User: My target is a polymerase nucleotidyl transferase domain-containing protein from Acidobacteriota: MSLLPGGRRIILRKRRAGNSSPMQNKSSSSVEVRFLDRDEVIRALREAVAEAKARYPEIVKVYLFGSLVNGTWTAASDADLIVVVRKEFQEFADSCPYQIYTRAIPTDSLVYSETEFEKLASDPTSFVAANLSRALEL

The starting design is a 69-residue minibinder: SLARQLRRLLRTIISLARKIRFYRRFLRRMRMSGGDDGPVRETRRELERLIARLKRYMRQFREMARRAQ

Folding the sequences together gives this model.
């Protein structure tokens, strides 16, 4: 893994032979080079958040946490998001529409009601509080 | 349709399992020797609640899938 100007990181990965196909094992291996430009990814995420807030006004805050803000990111990294929604969920499934997506990077959205988020953010032993200390609000 | 309901439930299960994976990974990095969970008490409680919820969804999925056969 190497760094390029502009905060880019690349991954060198062997292309996998097909998991269930012996013919893939006869093909020569190749190495894929992938670029992750953190600044471009954050810009794309901010655009996706703005679009999500326009569609769902109850989304009040979105935070980026994890490797992209902790300096441990690679070109294979996902964007880890905390999404705060001013709505009480009766079931976990009711939170699923608030996932944030962009083509720039795979995303994982952890959705919380505003009430639950505020409770957890004030408790330093919670997952939320532990990850907010380095989070970037989008 | 039953097929559409199963797909929605499966997506919900996958999303919940991803959240559980984040909590487990975090707790693994923060693990202390012994059974003391003081610094991560609420994280562990959250994880337990998520696991209980996942178990309920998995039972629901299995029951619905059986009826679809």
């Amino acid at each position: 893994m190497s760094l390029l100007p502009g905060g880019r990181r690349i991954i060198l990965r062997k292309r996998r032979a097909g998991n269930s196909s012996p013919m893939q094992n006869k093909s020569s291996s190749s190495v894929e080079v992938r670029f992750l430009d953190r600044d471009e990814v954050i810009r794309a995420l901010r655009e996706a958040v703005a679009e999500a807030k326009a569609r769902y006004p109850e989304i009040v805050k979105v935070y980026l946490f994890g490797s992209l803000v902790n300096g441990t990111w690679t070109a294979a990294s996902d964007a880890d998001l905390i999404v705060v929604v001013r709505k009480e969920f009766q079931e976990f499934a009711d939170s699923c529409p608030y996932q944030i997506y962009t083509r720039a990077i795979p995303t994982d959205s952890l959705v919380y009601s505003e009430t639950e988020f505020e409770k957890l953010a004030s408790d330093p032993t919670s997952f939320v509080a532990a990850n907010l200390s380095r989070a970037l609000e989008l | 349709s039953l097929a559409r309901q199963l797909r929605r439930l499966l997506r919900t299960i996958i999303s919940l399992a991803r959240k559980i994976r984040f909590y487990r990974r975090f707790l693994r990095r923060m693990r202390m020797s012994g059974g003391d969970d003081g610094p991560v008490r609420e994280t562990r409680r959250e994880l337990e609640r998520l696991i209980a919820r996942l178990k309920r969804y998995m039972r629901q999925f299995r029951e619905m899938a059986r009826r679809a056969q």

How does it sit?

Advisor: Two binder helices lie against the target. On the first, Thr12, Ser15 and Leu16 meet target Phe92, Arg18 forms a salt bridge with target Asp108, and Lys19, Phe22, Tyr23 and Phe26 cover the surface around target Leu110, Tyr112 and Phe127. On the second, Glu42 and Thr43 hydrogen-bond to the target's Thr125 loop, while Arg53 and Tyr57 reach Phe92. All structures and binding effects here are computed, and only experiments could confirm them.

User: With that as the template, what do P39H and Y57V do?

Advisor: Predicted binding is greatly reduced, and the design cannot be placed reliably. Binder Pro39 only grazes target Pro124 and Thr125, but Tyr57 rests against target Phe92 and hydrogen-bonds to its backbone. Valine lacks that reach and hydroxyl, a plausible cause, although losing proline could also alter the binder's loop.

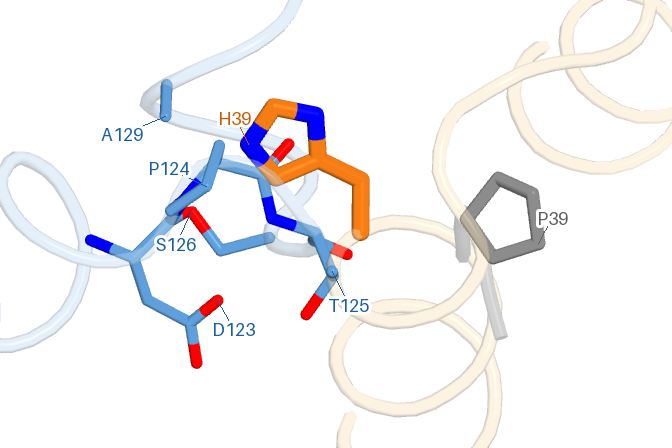
P39H overlaid on the earlier pose near target Pro124 and Thr125, with the old side chain gray, the new one orange and target residues blue. Throughout, dashed lines are the polar contacts of just the one model drawn; a bond that most other predictions lack is treated as absent in the text.

User: What about E42L with T43N?

Advisor: The pair is computed to be strongly unfavorable, leaving no dependable pose. In the template, both binder residues hydrogen-bond to target Thr125, and Thr43 also bonds to the Phe127 backbone. Changing both may disturb this polar fit.

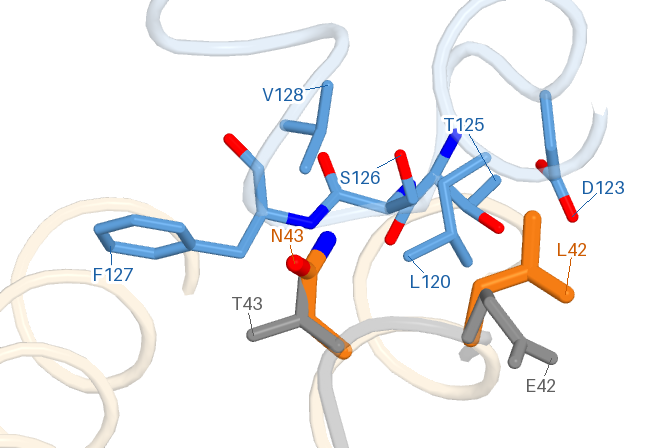
E42L and T43N overlaid on the earlier pose beside target Leu120, Asp123, Thr125 and Phe127.

User: And T12A with R18K?

Advisor: Predicted binding is improved, so this becomes the template. Binder Ala12 keeps threonine's contact with target Ala93 but leaves Phe92, while Lys18 preserves the salt bridge to target Asp108. Binder Ser15 gains a hydrogen bond to target Gln99, though backbone bonds elsewhere disappear. Alanine's helix preference may help, but the contacts offer no clear explanation.

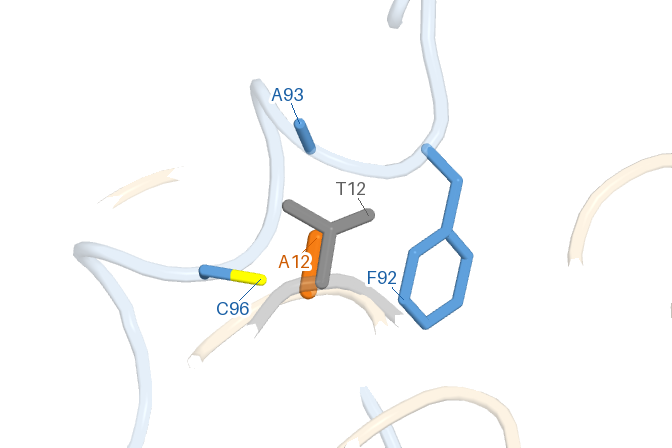
T12A beside target Phe92, Ala93 and Cys96.

User: How do K19Q and Y57L fare?

Advisor: They sharply reduce predicted binding, and the pose becomes uncertain. Binder Lys19 lays its long chain across target Leu110 and Tyr112, while Tyr57 hydrogen-bonds to target Glu91 and the Phe92 and Ala93 backbone. Glutamine is shorter and uncharged, and leucine has no hydroxyl, so either could matter.

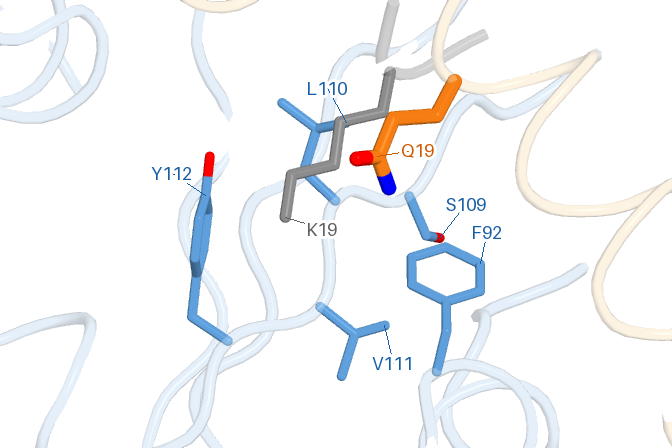
K19Q near target Leu110, Val111 and Tyr112.

User: What happens with S15L and R21K?

Advisor: These are computed to be favorable, and both enter the template. Binder Leu15 trades serine's hydrogen bond to target Gln99 for close contact with that residue and Cys96, while still touching Phe92. Elsewhere, binder Arg8 reaches target Ala93 and Lys19 regains a bond to the target's Val111 backbone. Position 21 has no lasting contact either way, so better hydrophobic coverage by leucine is the likelier explanation.

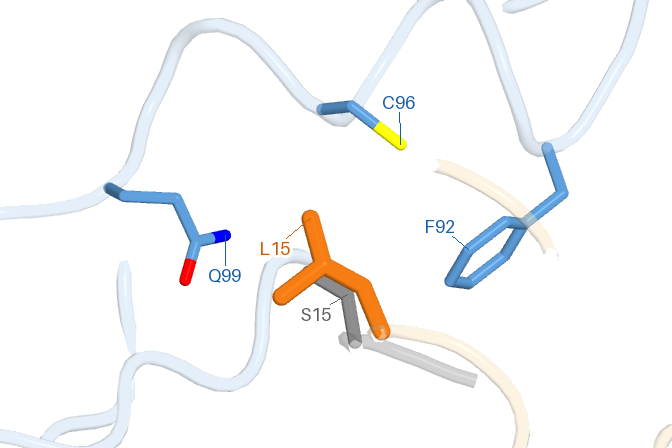
S15L among target Phe92, Cys96 and Gln99.

User: What about K19S and T43Y?

Advisor: Predicted binding is heavily reduced, with no trustworthy placement. Serine is too short to copy binder Lys19's reach across target Leu110 to Tyr112. Tyrosine may also crowd the spot where binder Thr43 bonds to the target's Thr125 and Phe127 backbone.

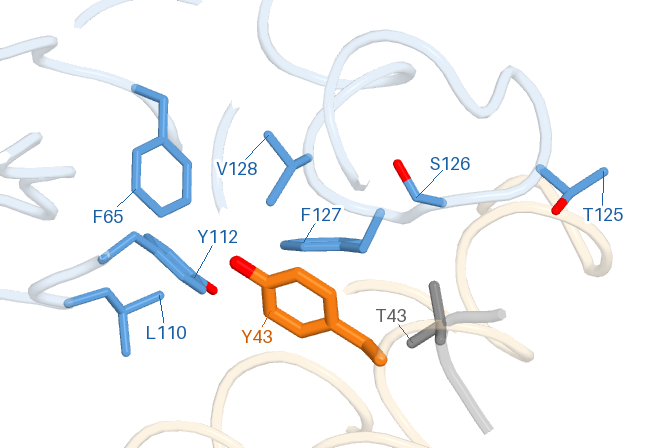
T43Y near target Thr125, Ser126 and Phe127.

User: And R41K with Y57R?

Advisor: This design is computed to be unfavorable. Binder position 41 just skims target Thr125 either way. Arg57, however, only brushes target Glu91, giving up tyrosine's contact with Phe92 and its backbone hydrogen bonds. A flexible positive chain seems a poor substitute for that ring and hydroxyl.

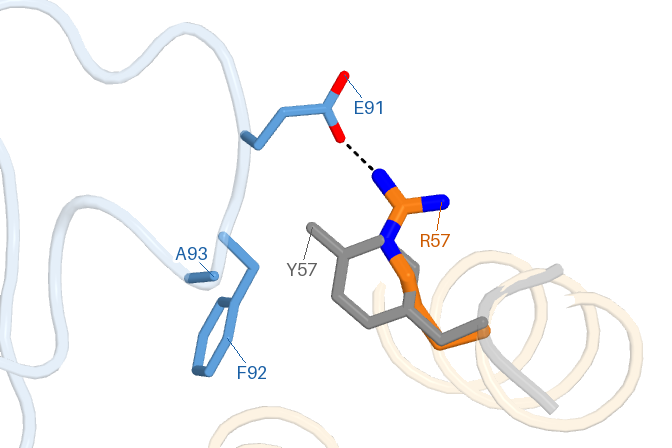
Y57R beside target Glu91, Phe92 and Ala93.

User: What do A12V and T43Q do?

Advisor: Predicted binding is essentially unchanged, so the template stays. Binder Val12 adds contact with target Phe92 and Cys96, while Gln43 loses threonine's hydrogen bonds to the target loop. Binder Arg8 also loses its salt bridge to target Asp94. Gains and losses may cancel.

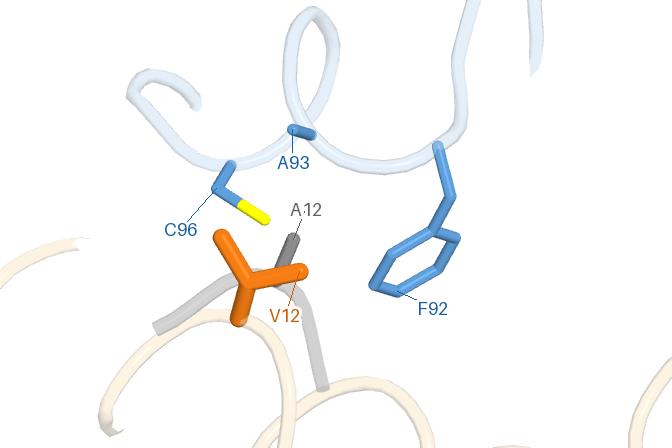
A12V next to target Phe92, Ala93 and Cys96.

User: How about L16W with E42Q?

Advisor: Together they are computed to be very unfavorable, and no pose is convincing. Tryptophan may be too bulky where binder Leu16 meets target Phe92. Glutamine removes binder Glu42's negative charge near target Asp123, which might seem helpful, but the pairing hides its individual effect.

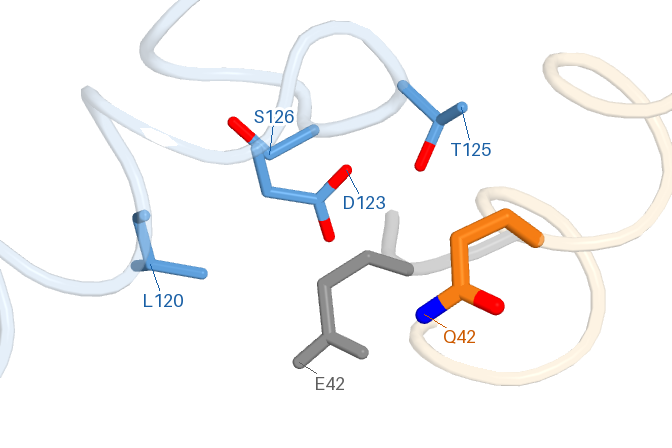
E42Q near target Leu120, Asp123, Thr125 and Ser126.

User: And Y23M with R53I?

Advisor: Predicted binding holds about level. Binder Met23 still touches target Phe127 but lacks tyrosine's hydrogen bond to Tyr112, and Ile53 loses arginine's contact with target Phe92. Those interactions appear dispensable, perhaps offset by new contacts such as binder Phe26 with target Ser126.

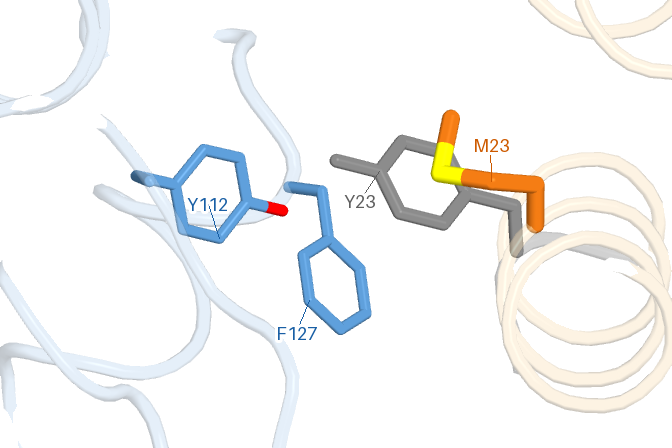
Y23M beside target Tyr112 and Phe127.

User: What comes of R11M and R41L?

Advisor: They leave predicted binding about the same. Binder Met11 gives up arginine's hydrogen bond to the target's Cys96 backbone and only grazes that residue. Leu41 stays at the fringe of target Thr125. Neither arginine seems essential.

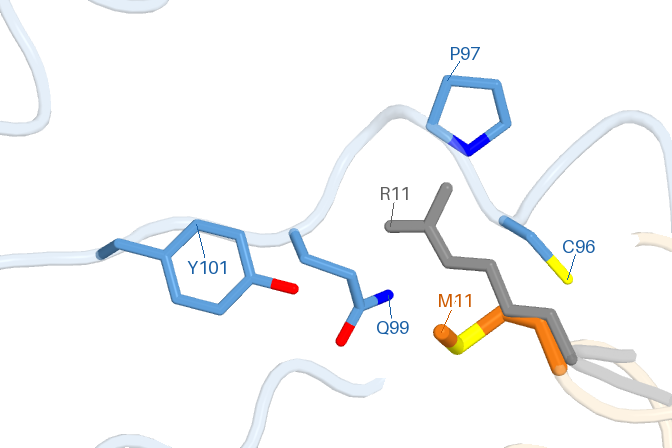
R11M near target Cys96, Pro97 and Gln99.

User: What about L15S and E42F?

Advisor: Predicted binding is greatly reduced. Binder Ser15 hydrogen-bonds to target Gln99 again but loses Cys96. Phe42 abandons glutamate's contacts with target Leu120 and the Thr125 loop, and binder Thr43 loses its bonds to Thr125. Since earlier templates carry serine, the disturbed loop contact probably adds to the cost of removing leucine.

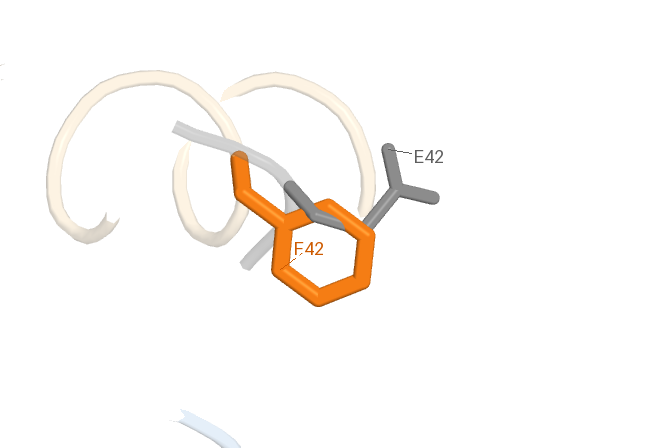
E42F with the old binder overlaid on the new pose, and no target residue near enough to draw.

User: And G38N with V40Y?

Advisor: There is little change in predicted binding. In the binder's loop, Asn38 loses glycine's faint contact with target Thr125, while Tyr40 only skims Thr125 and Ala130. Both seem too peripheral to matter much.

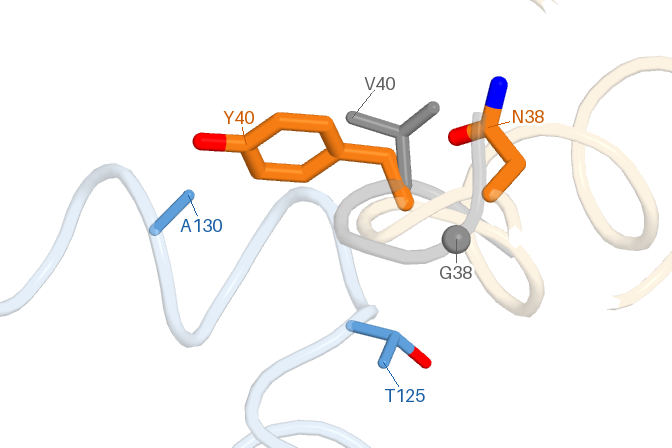
G38N and V40Y near target Thr125 and Ala130.

User: How do R8M and L16P fare?

Advisor: They are computed to be strongly unfavorable, with the binder's position unresolved. Methionine cannot make binder Arg8's salt bridge to target Asp94, though the A12V and T43Q design tolerates losing it. Proline is the stronger suspect, since it can kink the helix where binder Leu16 meets target Phe92.

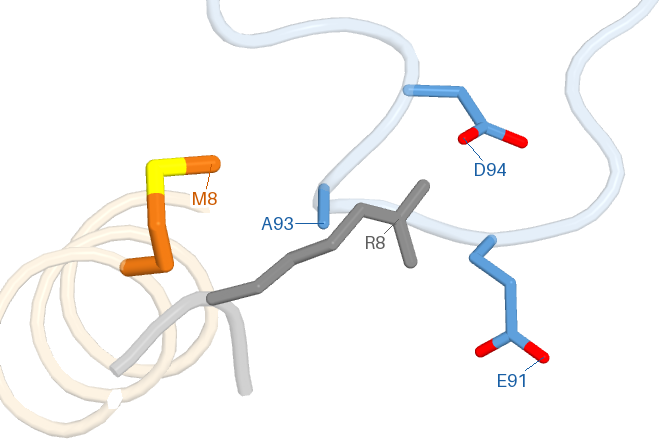
R8M near target Glu91, Ala93 and Asp94.

User: What about F22I with E46M?

Advisor: Predicted binding is effectively unchanged. Binder Ile22 keeps target Asp108, Leu110 and Phe127 but loses Phe65 and Asp80, and binder Arg25 now forms a salt bridge with Asp80. Met46 removes a like charge near target Glu116 but loses contact with Leu120. These trades may balance.

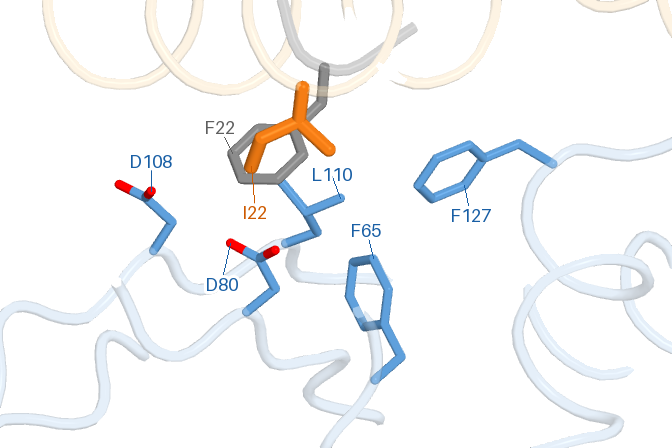
F22I among target Phe65, Asp80, Asp108, Leu110 and Phe127.

User: And R11Q with K18R?

Advisor: Again predicted binding is about unchanged, and the template stays. Binder Gln11 loses the hydrogen bond to target Cys96, while Arg18 keeps the salt bridge to target Asp108. Either positive residue appears to serve there.

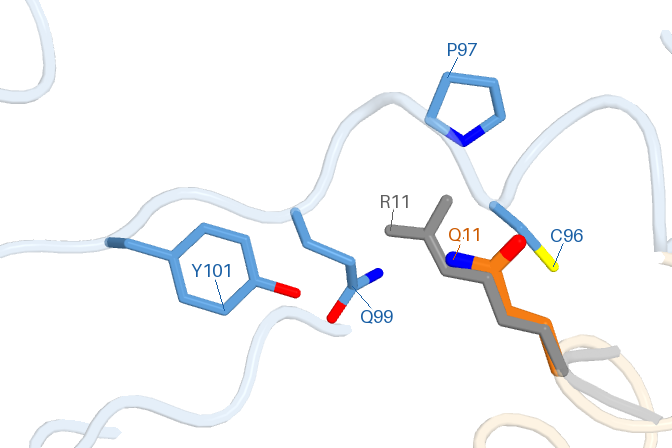
R11Q beside target Cys96, Pro97 and Gln99.

User: Which design is best overall?

Advisor: The template carrying T12A, S15L, R18K and R21K, whose predicted binding is greatly improved over the start, with a confidently modelled interface: SLARQLRRLLRAIILLAKKIKFYRRFLRRMRMSGGDDGPVRETRRELERLIARLKRYMRQFREMARRAQ

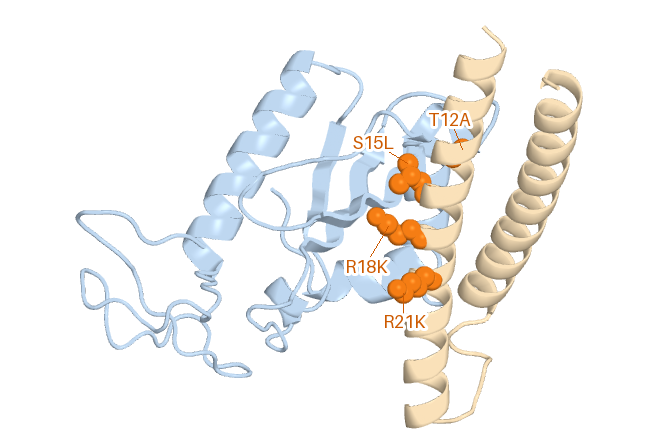
The final complex, with the target pale blue, the binder pale orange and side chains that differ from the start as orange spheres.

User: What does this target want from a binder?

Advisor: The predictions favor covering target Phe92 and its neighbors with leucines at binder positions 15 and 16, a small residue at 12, and Tyr57 bonding to the target backbone. They favor lysine or arginine at 18 facing target Asp108, Lys19 across target Leu110 and Tyr112, and hydrophobic side chains at 22, 23 and 26 against target Phe127. Glu42 and Thr43 suit the target's Thr125 loop, while binder positions 11, 38, 40, 41 and 53 look permissive.

Every design replacing binder Leu16, Lys19, Glu42 or Tyr57 has reduced predicted binding, as do those with asparagine or tyrosine at 43. The predictions argue against those mutations, though each comes paired with another, so their separate costs remain inferences.